# Antibody Fv variants against a Cro/Cl family transcriptional regulator

The target is a Cro/Cl family transcriptional regulator from Chloroflexota.

Target sequence (residues cited without a prefix): MMAYWRVREIAEPERWSARKLAQASGLAYNTVWLIWTGKAKRADLETLEAIARVLKVTPGELIGSGEGATTVQEA

Starting Fv (heavy chain H: and light chain L:, each numbered sequentially): VH: EVKLVESGGGLVKLGGSLKLSCAASGFTLGNAVMSWVRQTPEKRLELVAAISRGKDYTYYPDTVKGLFTISRDNAKNTLYLQMSRLKSEDTALYYCTREVFNSYTGELTVYWGQGTSVTVSS VL: DIVLTQSTSSLSASLGDRVTITCRASQDDSDNSSWYQQRPDGTVKLLIYYATNLASGVPSRFSGSGSGTDYSLTITNLEQEDIATYFCQQGDPFDGLTFGGGTKLEIK

The predicted pose of the binder on its target:
């Protein structure tokens, strides 16, 4: 079971971008960009809290598990 | 396979209106970010409308805001572009595009249709 | 809006060559940069995303690089099917997505 970032998944339907999210969270753009693209391997709890506050979710919701590797129901 | 087929282009007079369609197959329209991108006679590519996945948040550049409207019909799996008060600058080949980011794999996929031609004449 | 400049509008090369196409952005947008191939029949295909990531199904002879405001697409071992116009792209659809002017690649 592999953990993955759900930040873009949660934010994209609400018209966020990585740059807007970084500005609103008070985080460096590159920090948020690495999370947005799924490249980040770790993050401080404070980083999770800052993003979660802006997106109005809990910090735990920002991370998915291997079960969240959905077979998107396309066609 | 994902397939996008645009239609509804043609010749239209200055100030006229036209509605473009993009029929989608191989995926559910609501699950992707969809856009219209046009290619001018000078071969410049320009985004003219986008619509979010899930919730229908839209974006328009200033050049067409208030004149173009993107929408989708999930029952028909079809994306639309309503164009109004057409100008000569709107002459272009109009492409429908589909973008999906897979959070689990980190993979971005983008598909383009073949385009439908719009010519605005005086 | 980010302005993208492809200073070379047309490029001639021979089969088997290595070619590099460049793109300059008016502002730094991290590695949020893509390259698209438009074939003569109008078919458009994503080649590279996030500056260096090869899109699915794209041959490994294509590669992307760049930092800051300067980005490039490199094609090695040029093949006949690579005759196309190449566009750089930056931004996000909801933040202002822009394209470069294109670089047309021809075989001499």
């Amino acid at each position: 079971m592999m953990a993955y970032w759900r930040v873009r998944e949660i934010a994209e339907p609400e018209r966020w971008s990585a740059r807007k999210l970084a500005q609103a969270s008070g985080l460096a753009y590159n920090t948020v960009w690495l999370i947005w693209t799924g490249k980040a391997k770790r993050a401080d709890l404070e980083t999770l809290e800052a993003i979660a506050r802006v997106l109005k979710v809990t910090p735990g919701e920002l991370i998915g598990s291997g079960e969240g590797a959905t077979t998107v129901q396309e066609a | 396979e994902v397939k996008l087929v645009e239609s509804g282009g043609g010749l239209v007079k200055l100030g006229g209106s036209l509605k473009l369609s993009c029929a989608a197959s191989g995926f559910t329209l609501g699950n992707a970010v969809m856009s219209w991108v046009r290619q001018t006679p000078e071969k410049r590519l320009e985004l003219v409308a986008a619509i979010s996945r899930g919730k229908d948040y839209t974006y328009y550049p200033d050049t067409v805001k208030g004149l173009f409207t993107i929408s989708r019909d999930n029952a028909k799996n079809t994306l639309y572009l309503q164009m109004s008060r057409l100008k000569s600058e709107d002459t272009a080949l109009y492409y429908c595009t589909r973008e999906v980011f897979n959070s689990y794999t980190g993979e971005l996929t983008v598909y383009w249709g073949q385009g439908t031609s719009v010519t605005v004449s005086s | 809006d980010i302005v993208l400049t492809q200073s070379t509008s047309s490029l001639s090369a021979s089969l088997g060559d290595r070619v590099t196409i460049t793109c300059r952005a008016s502002q730094d947008d991290s590695d949020n940069s893509s390259w698209y191939q438009q074939r003569p029949d109008g078919t458009v295909k994503l080649l590279i995303y996030y500056a260096t990531n090869l899109a699915s199904g794209v041959p490994s002879r294509f590669s992307g690089s760049g930092s800051g405001t300067d980005y490039s697409l490199t094609i090695t071992n040029l093949e006949q099917e690579d005759i196309a116009t190449y566009f750089c792209q930056q931004g996000d659809p909801f933040d202002g997505l822009t394209f470069g002017g294109g670089t047309k690649l021809e075989i001499k």

All structures are computed models of the complex, and all binding outcomes are predictions drawn from them, not measurements.

## 1. H:T109S, L:Y50N and L:N53D

The variant carrying H:T109S, L:Y50N and L:N53D ranks better than the starting design and becomes the incumbent.

In CDR-L2, L:Y50 hydrogen-bonds to R8 and lies against W33 and T37, whereas the smaller asparagine keeps only the T37 contact. Nearby, L:N53 merely grazes K39, but aspartate forms a salt bridge with it, while L:D31 loses its own bridge to K39 and its hydrogen bond to W33. Neither residue at H:109 in CDR-H3 has a lasting target contact. The lysine may be better served from CDR-L2, although the three mutations cannot be credited separately.

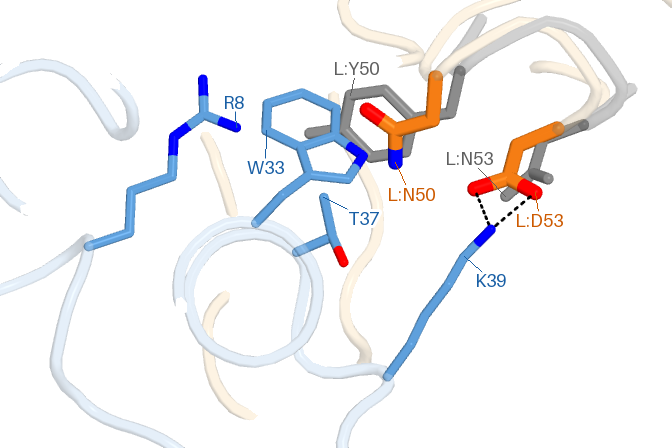
L:Y50N and L:N53D near R8, W33, T37 and K39, with old side chains in gray, new ones in orange and target residues in blue. Only one of the repeated predictions is pictured each time, with dashes for its possible hydrogen bonds; the text follows the consensus of the predictions, so the two can differ.

## 2. H:F101T, L:S30W and L:D53W

With H:F101T, L:S30W and L:D53W, predicted affinity falls sharply.

In the incumbent, H:F101 of CDR-H3 rests against R8 and T37, L:S30 of CDR-L1 touches Y29, and L:D53 pairs with K39. The variant cannot be placed reliably on the target, so its contacts are unknown. Threonine offers much less surface than the phenyl ring, and the tryptophans add bulk and remove the charge facing K39. Any of these could be responsible.

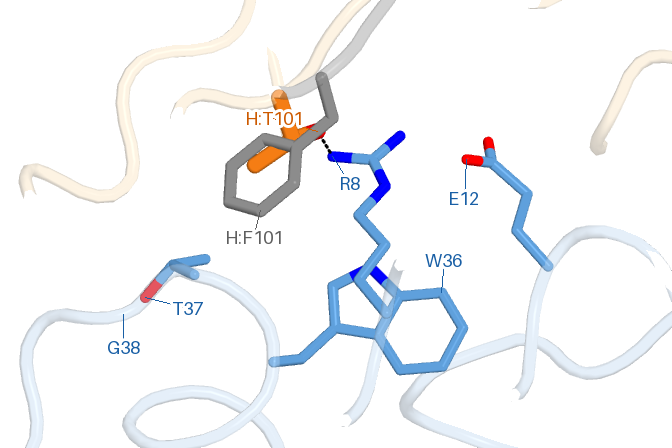
H:F101T with target residues R8, E12, W36, T37 and G38.

## 3. H:E99L, L:N32M and L:N50L

Combining H:E99L, L:N32M and L:N50L is predicted to weaken binding.

H:E99 in CDR-H3 forms a salt bridge with R8 while sitting close to the like-charged E12, and leucine only brushes both. In CDR-L1, L:N32 lies against W33, but methionine makes just glancing contact with R8, W33 and W36. L:L50 touches T37 as the asparagine does. New contacts from H:Y104 to G68 and from L:D31 to W33 do not compensate. The hydrophobic replacements appear to give up polar character without gaining close packing.

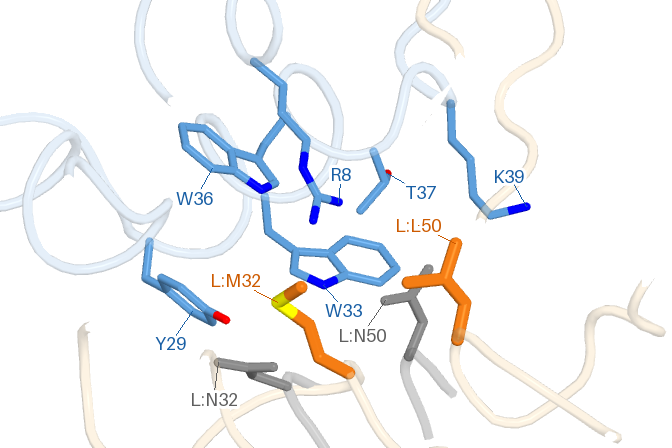
L:N50L and L:N32M with target residues R8, Y29, W33, W36, T37 and K39.

## 4. H:R53P, H:Y57N and L:D29I

H:R53P, H:Y57N and L:D29I together raise predicted affinity, and all three pass into the new incumbent.

In CDR-H2, H:R53 bridges to E12, hydrogen-bonds to the E9 backbone and touches P13. Proline drops the polar bonds and sits against E12 and P13. H:Y57 spreads over P13, E14 and R15, whereas asparagine hydrogen-bonds to the P13 backbone and keeps the R15 contact. In CDR-L1, isoleucine gives up the salt bridge to R19 and the hydrogen bonds to Y29 made by L:D29, and only skims Y29. L:D95 takes over the pairing with R19.

One reading is that compact side chains, including a backbone-stiffening proline, fit the target's P13–R15 loop better than long ones.

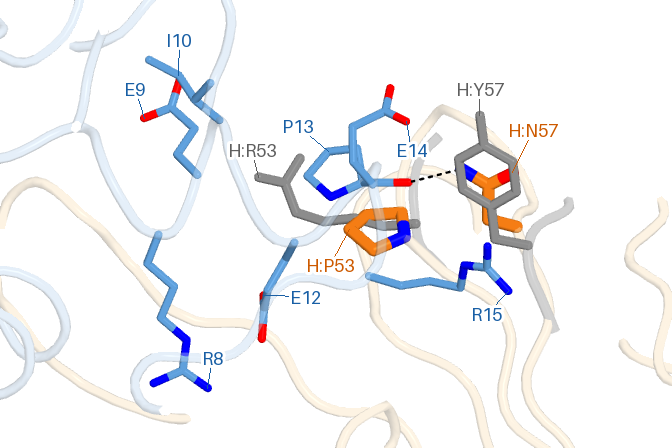
H:R53P and H:Y57N beside R8, E9, E12, P13, E14 and R15.

## 5. H:S52E and L:S30N

The pair H:S52E and L:S30N ranks far worse than the incumbent.

H:S52 in CDR-H2 lies against P13 and hydrogen-bonds to its backbone, and L:S30 touches Y29. No dependable binding mode emerges for the variant. Both serines sit close to the target, where larger residues may not fit, and the glutamate would also bring negative charge toward a stretch containing E12 and E14.

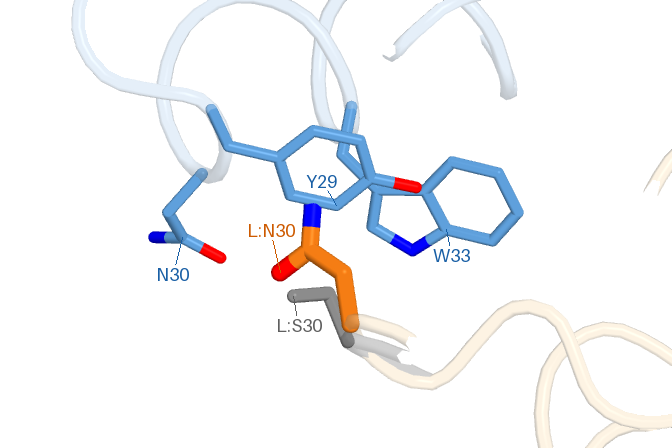
L:S30N near Y29, N30 and W33, with the variant laid onto the incumbent's pose.

## 6. H:F101E, L:N32F and L:F94Q

A variant with H:F101E, L:N32F and L:F94Q is predicted to bind much more weakly.

The mutations replace the ring that meets R8 and T37, the asparagine on W33, and the CDR-L3 phenylalanine that lies along R15 and hydrogen-bonds through its backbone to K20. The modeled placement becomes uncertain. Glutamate could in principle pair with R8, and phenylalanine could stack on W33, but there is no evidence of either.

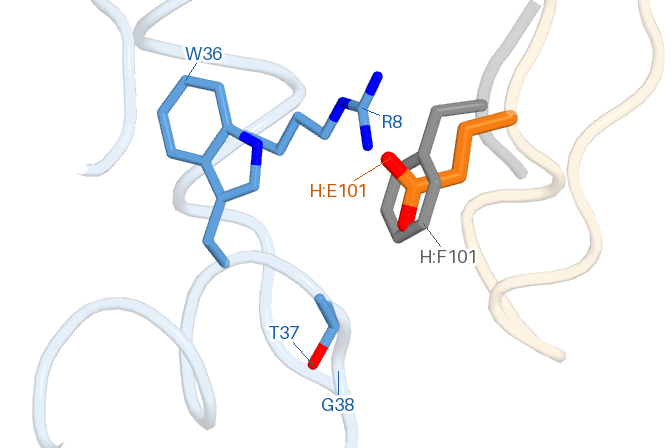
H:F101E near R8, W36, T37 and G38, with the variant laid onto the incumbent's pose.

## 7. H:N57A, H:Y104L and L:D92L

H:N57A, H:Y104L and L:D92L are expected to hurt binding severely.

Alanine at H:57 still touches R15 but has no side-chain amide to bond to the P13 backbone. In CDR-H3, H:Y104 reaches Y4 and G66, while leucine reaches only Y4. In CDR-L3, leucine at L:92 keeps the S17 contact and adds W36, but L:D95 loses its salt bridge to R19 and its contact with K20. Losses in three loops plausibly outweigh the added hydrophobic contact.

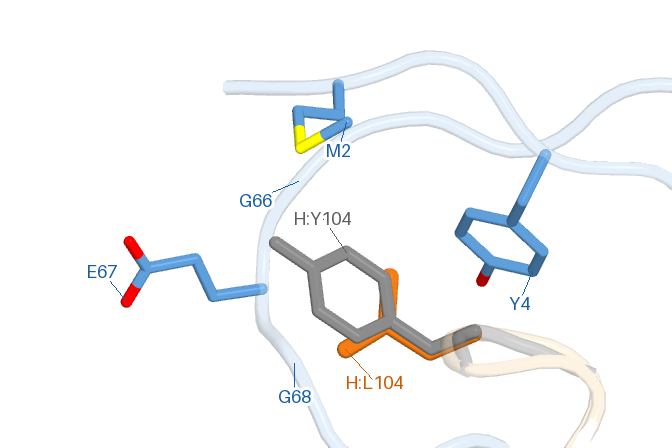
H:Y104L with target residues M2, Y4, G66, E67 and G68.

## 8. H:V33I, H:N57Y and L:N50Y

Introducing H:V33I, H:N57Y and L:N50Y lowers predicted affinity substantially.

In CDR-H1, isoleucine settles against E12, which valine hardly reaches. H:Y57 again covers P13, E14 and R15, at the cost of the hydrogen bond to the P13 backbone. L:Y50 regains its hydrogen bond to R8 and touches W33 and T37, as the asparagine does in this incumbent. L:D92 leaves S17. These contacts do not readily explain so large a drop, though both tyrosines reverse mutations from earlier improved variants.

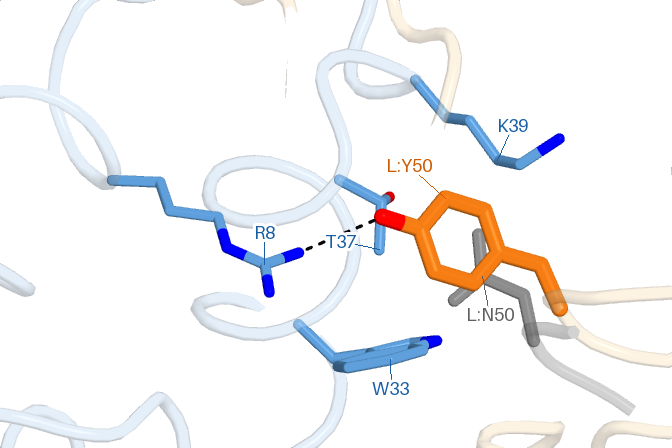
L:N50Y with target residues R8, W33, T37 and K39.

## 9. H:S52V, L:D28Q and L:D95N

The set H:S52V, L:D28Q and L:D95N ranks far below the incumbent.

Valine lacks the hydroxyl with which H:S52 can bond to the P13 backbone. L:D95 in CDR-L3 hydrogen-bonds to S17, bridges to R19 and touches K20, and asparagine keeps its shape but removes the charge suited to this basic patch. L:D28 in CDR-L1 has no persistent contact to lose. The variant's position on the target is unresolved, so H:S52V and L:D95N are suspects only by inference.

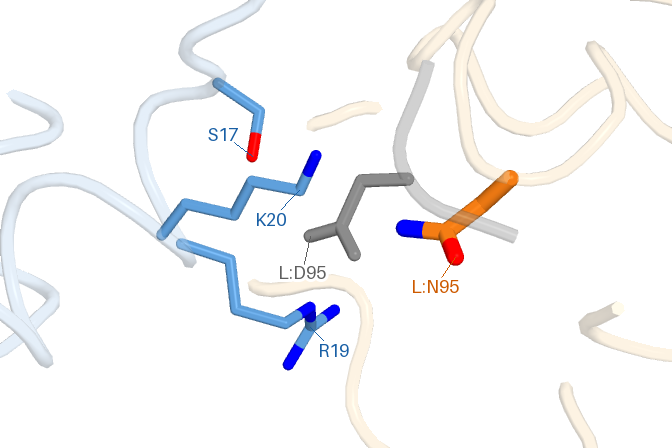
L:D95N with target residues S17, R19 and K20.

## 10. H:S52W, H:N57H and H:F101E

Together, H:S52W, H:N57H and H:F101E are predicted to weaken binding greatly.

Both CDR-H2 side chains that bond to the P13 backbone are replaced by rings, and the phenyl group against R8 and T37 becomes an acid. Again the model finds no trustworthy arrangement. That result has now accompanied every substitution at H:52 and H:101, which suggests both are sensitive, although neither is mutated alone.

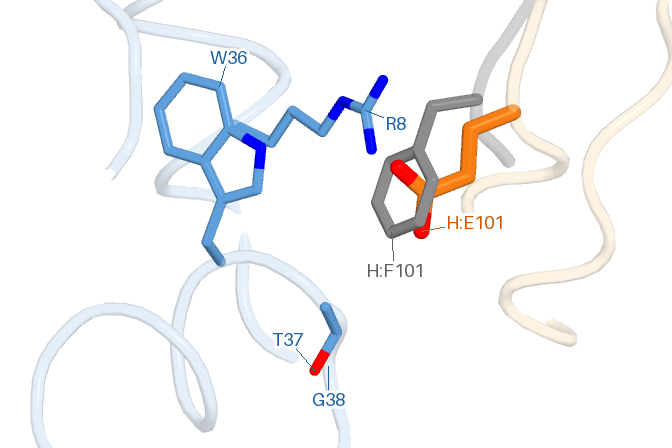
H:F101E near R8, W36, T37 and G38, shown with the variant superposed on the incumbent's pose.

## 11. H:P53R and H:N57T

With H:P53R and H:N57T, the Fv is predicted to bind more weakly.

Arginine recovers the salt bridge to E12 and the hydrogen bond to the E9 backbone, and touches E9 and P13. Threonine preserves both the P13 backbone bond and the R15 contact of asparagine. The extra polar bonds therefore do not account for the result. Proline may help by shaping the loop, or threonine may fit less well than its contacts imply.

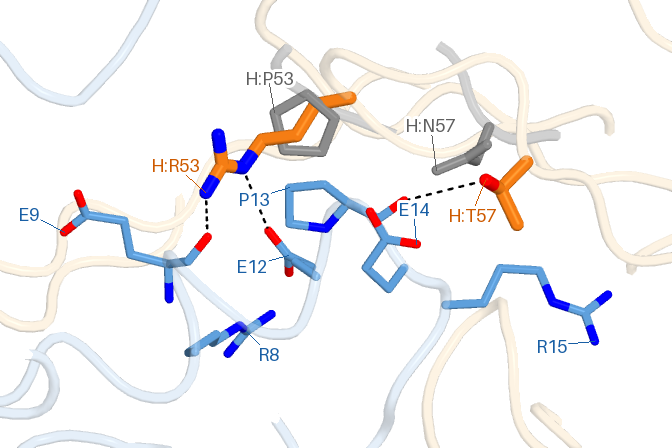
H:P53R and H:N57T beside R8, E9, E12, P13, E14 and R15.

## 12. H:E99D and L:S30T

H:E99D and L:S30T leave predicted affinity about the same, and the incumbent stays.

The shorter aspartate loses the salt bridge to R8 but also withdraws from E12, so lost attraction and relieved repulsion may cancel. Threonine touches Y29 just as serine does. The bridge from H:99 appears dispensable here, which cautions against blaming its loss alone for variant 3.

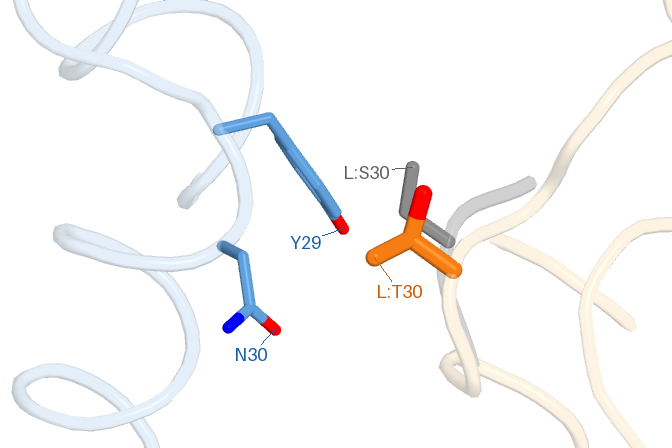
L:S30T with target residues Y29 and N30.

## 13. H:V33I and L:S30G

The combination of H:V33I and L:S30G is predicted to strengthen binding and becomes the incumbent.

The additional carbon of isoleucine turns a marginal contact with E12 into a closer one. Glycine at L:30 exchanges the serine's packing against Y29 for a backbone hydrogen bond to it, perhaps because the loop can approach more closely without a side chain. Either mutation may carry the gain. Since H:V33I also occurs in variant 8, the drop there more likely stems from the tyrosines.

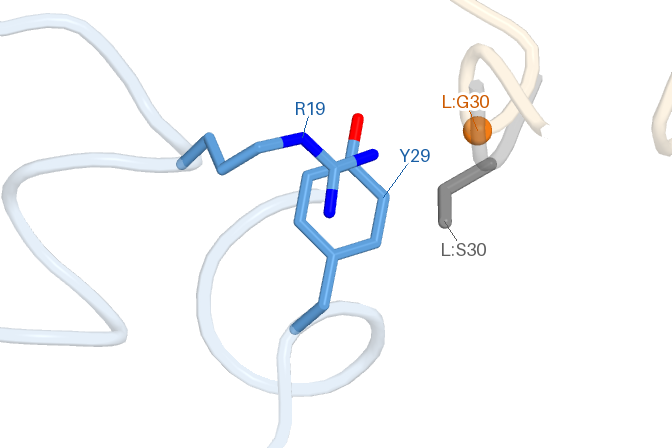
L:S30G with target residues R19 and Y29.

## 14. H:P53N, L:G30I and L:N50Y

Predicted affinity falls with H:P53N, L:G30I and L:N50Y.

Asparagine at H:53 keeps P13 but loses E12. Isoleucine at L:30 leans on Y29 in place of glycine's backbone hydrogen bond. L:Y50 adds T37 and a hydrogen bond to R8 to the existing W33 contact. Elsewhere, L:D92 bridges to R8 but comes close to the like-charged E12, and L:D95 loses K20. As in variant 8, the wider reach of L:Y50 brings no net benefit, though its own effect is not isolated.

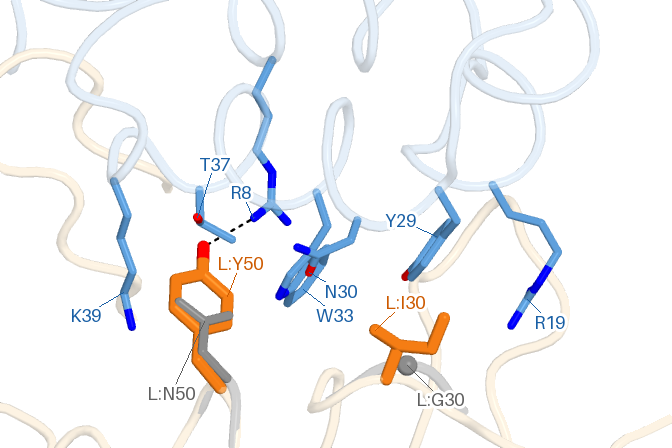
L:N50Y and L:G30I with target residues R8, R19, Y29, N30, W33, T37 and K39.

## 15. H:N31E, L:T52D and L:F94L

The variant with H:N31E, L:T52D and L:F94L ranks about level with the incumbent and is not carried forward.

H:E31 in CDR-H1 and L:D52 in CDR-L2 replace residues without stable contacts, and only graze Q73 and K39, respectively. Leucine at L:94 keeps R15, adds P13, and moves its backbone hydrogen bond from K20 to R15. L:D95 gains a salt bridge to K20 and L:D31 touches W33, but L:D92 approaches the like-charged E12. CDR-H2 loosens: H:S52 loses its bond to P13, H:P53 leaves E12 and H:K55 leaves P13. The gains and losses seem to balance.

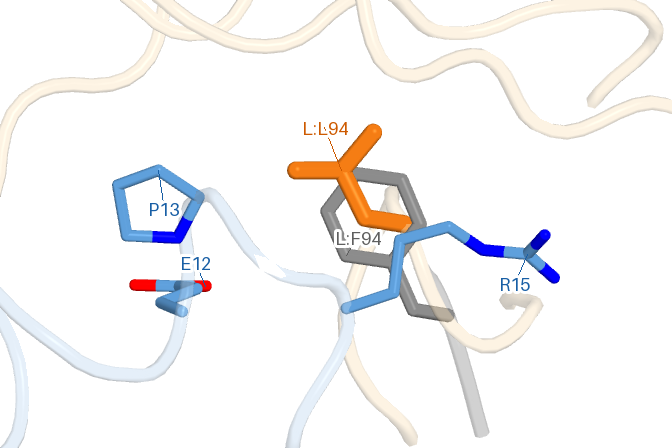
L:F94L with target residues E12, P13 and R15.

## Final design

Variant 13 is the best overall. It ranks far better than the start, and its interface is modeled with confidence. It carries H:V33I, H:R53P, H:Y57N, H:T109S, L:D29I, L:S30G, L:Y50N and L:N53D.

Final sequence: VH: EVKLVESGGGLVKLGGSLKLSCAASGFTLGNAIMSWVRQTPEKRLELVAAISPGKDNTYYPDTVKGLFTISRDNAKNTLYLQMSRLKSEDTALYYCTREVFNSYTGELSVYWGQGTSVTVSS VL: DIVLTQSTSSLSASLGDRVTITCRASQDIGDNSSWYQQRPDGTVKLLIYNATDLASGVPSRFSGSGSGTDYSLTITNLEQEDIATYFCQQGDPFDGLTFGGGTKLEIK

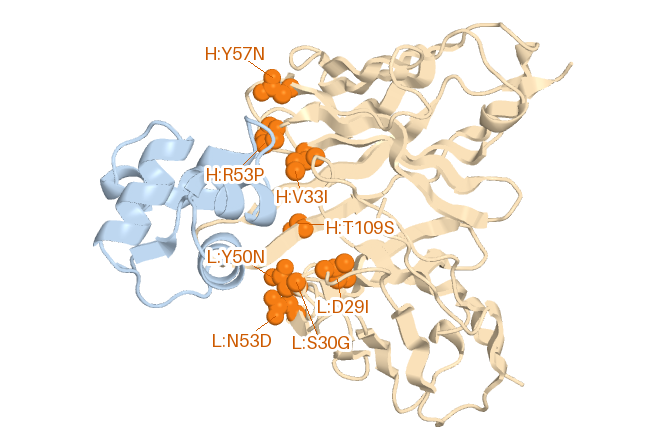
The whole final complex, with the target in pale blue, the binder in pale orange and side chains that differ from the start as orange spheres.

## What the predictions favor

Because every variant changes several residues, these preferences are inferences. Along E12–R15, the predictions favor a compact CDR-H2: serine at H:52 and asparagine at H:57 bonding to the P13 backbone, with proline at H:53 and the neighboring H:I33 against E12. In CDR-H3 they favor keeping aromatic rings, H:F101 against R8 and T37 and H:Y104 against Y4, G66 and A69. H:99 tolerates either acid.

On the light chain, the favored pattern is glycine at L:30 beside Y29, asparagines at L:32 and L:50 on W33, and a hydrophobic phenylalanine or leucine at L:94 along R15. Aspartates suit L:53, facing K39, and L:95, facing S17, R19 and K20.

The predictions argue against enlarging H:52, replacing H:F101 with a polar residue, putting bulk at L:30 or L:50, restoring tyrosine at H:57, and neutralizing those two aspartates. Extra salt bridges or wider contact do not by themselves improve the ranking, and close fit by small side chains often accompanies the better predicted binding.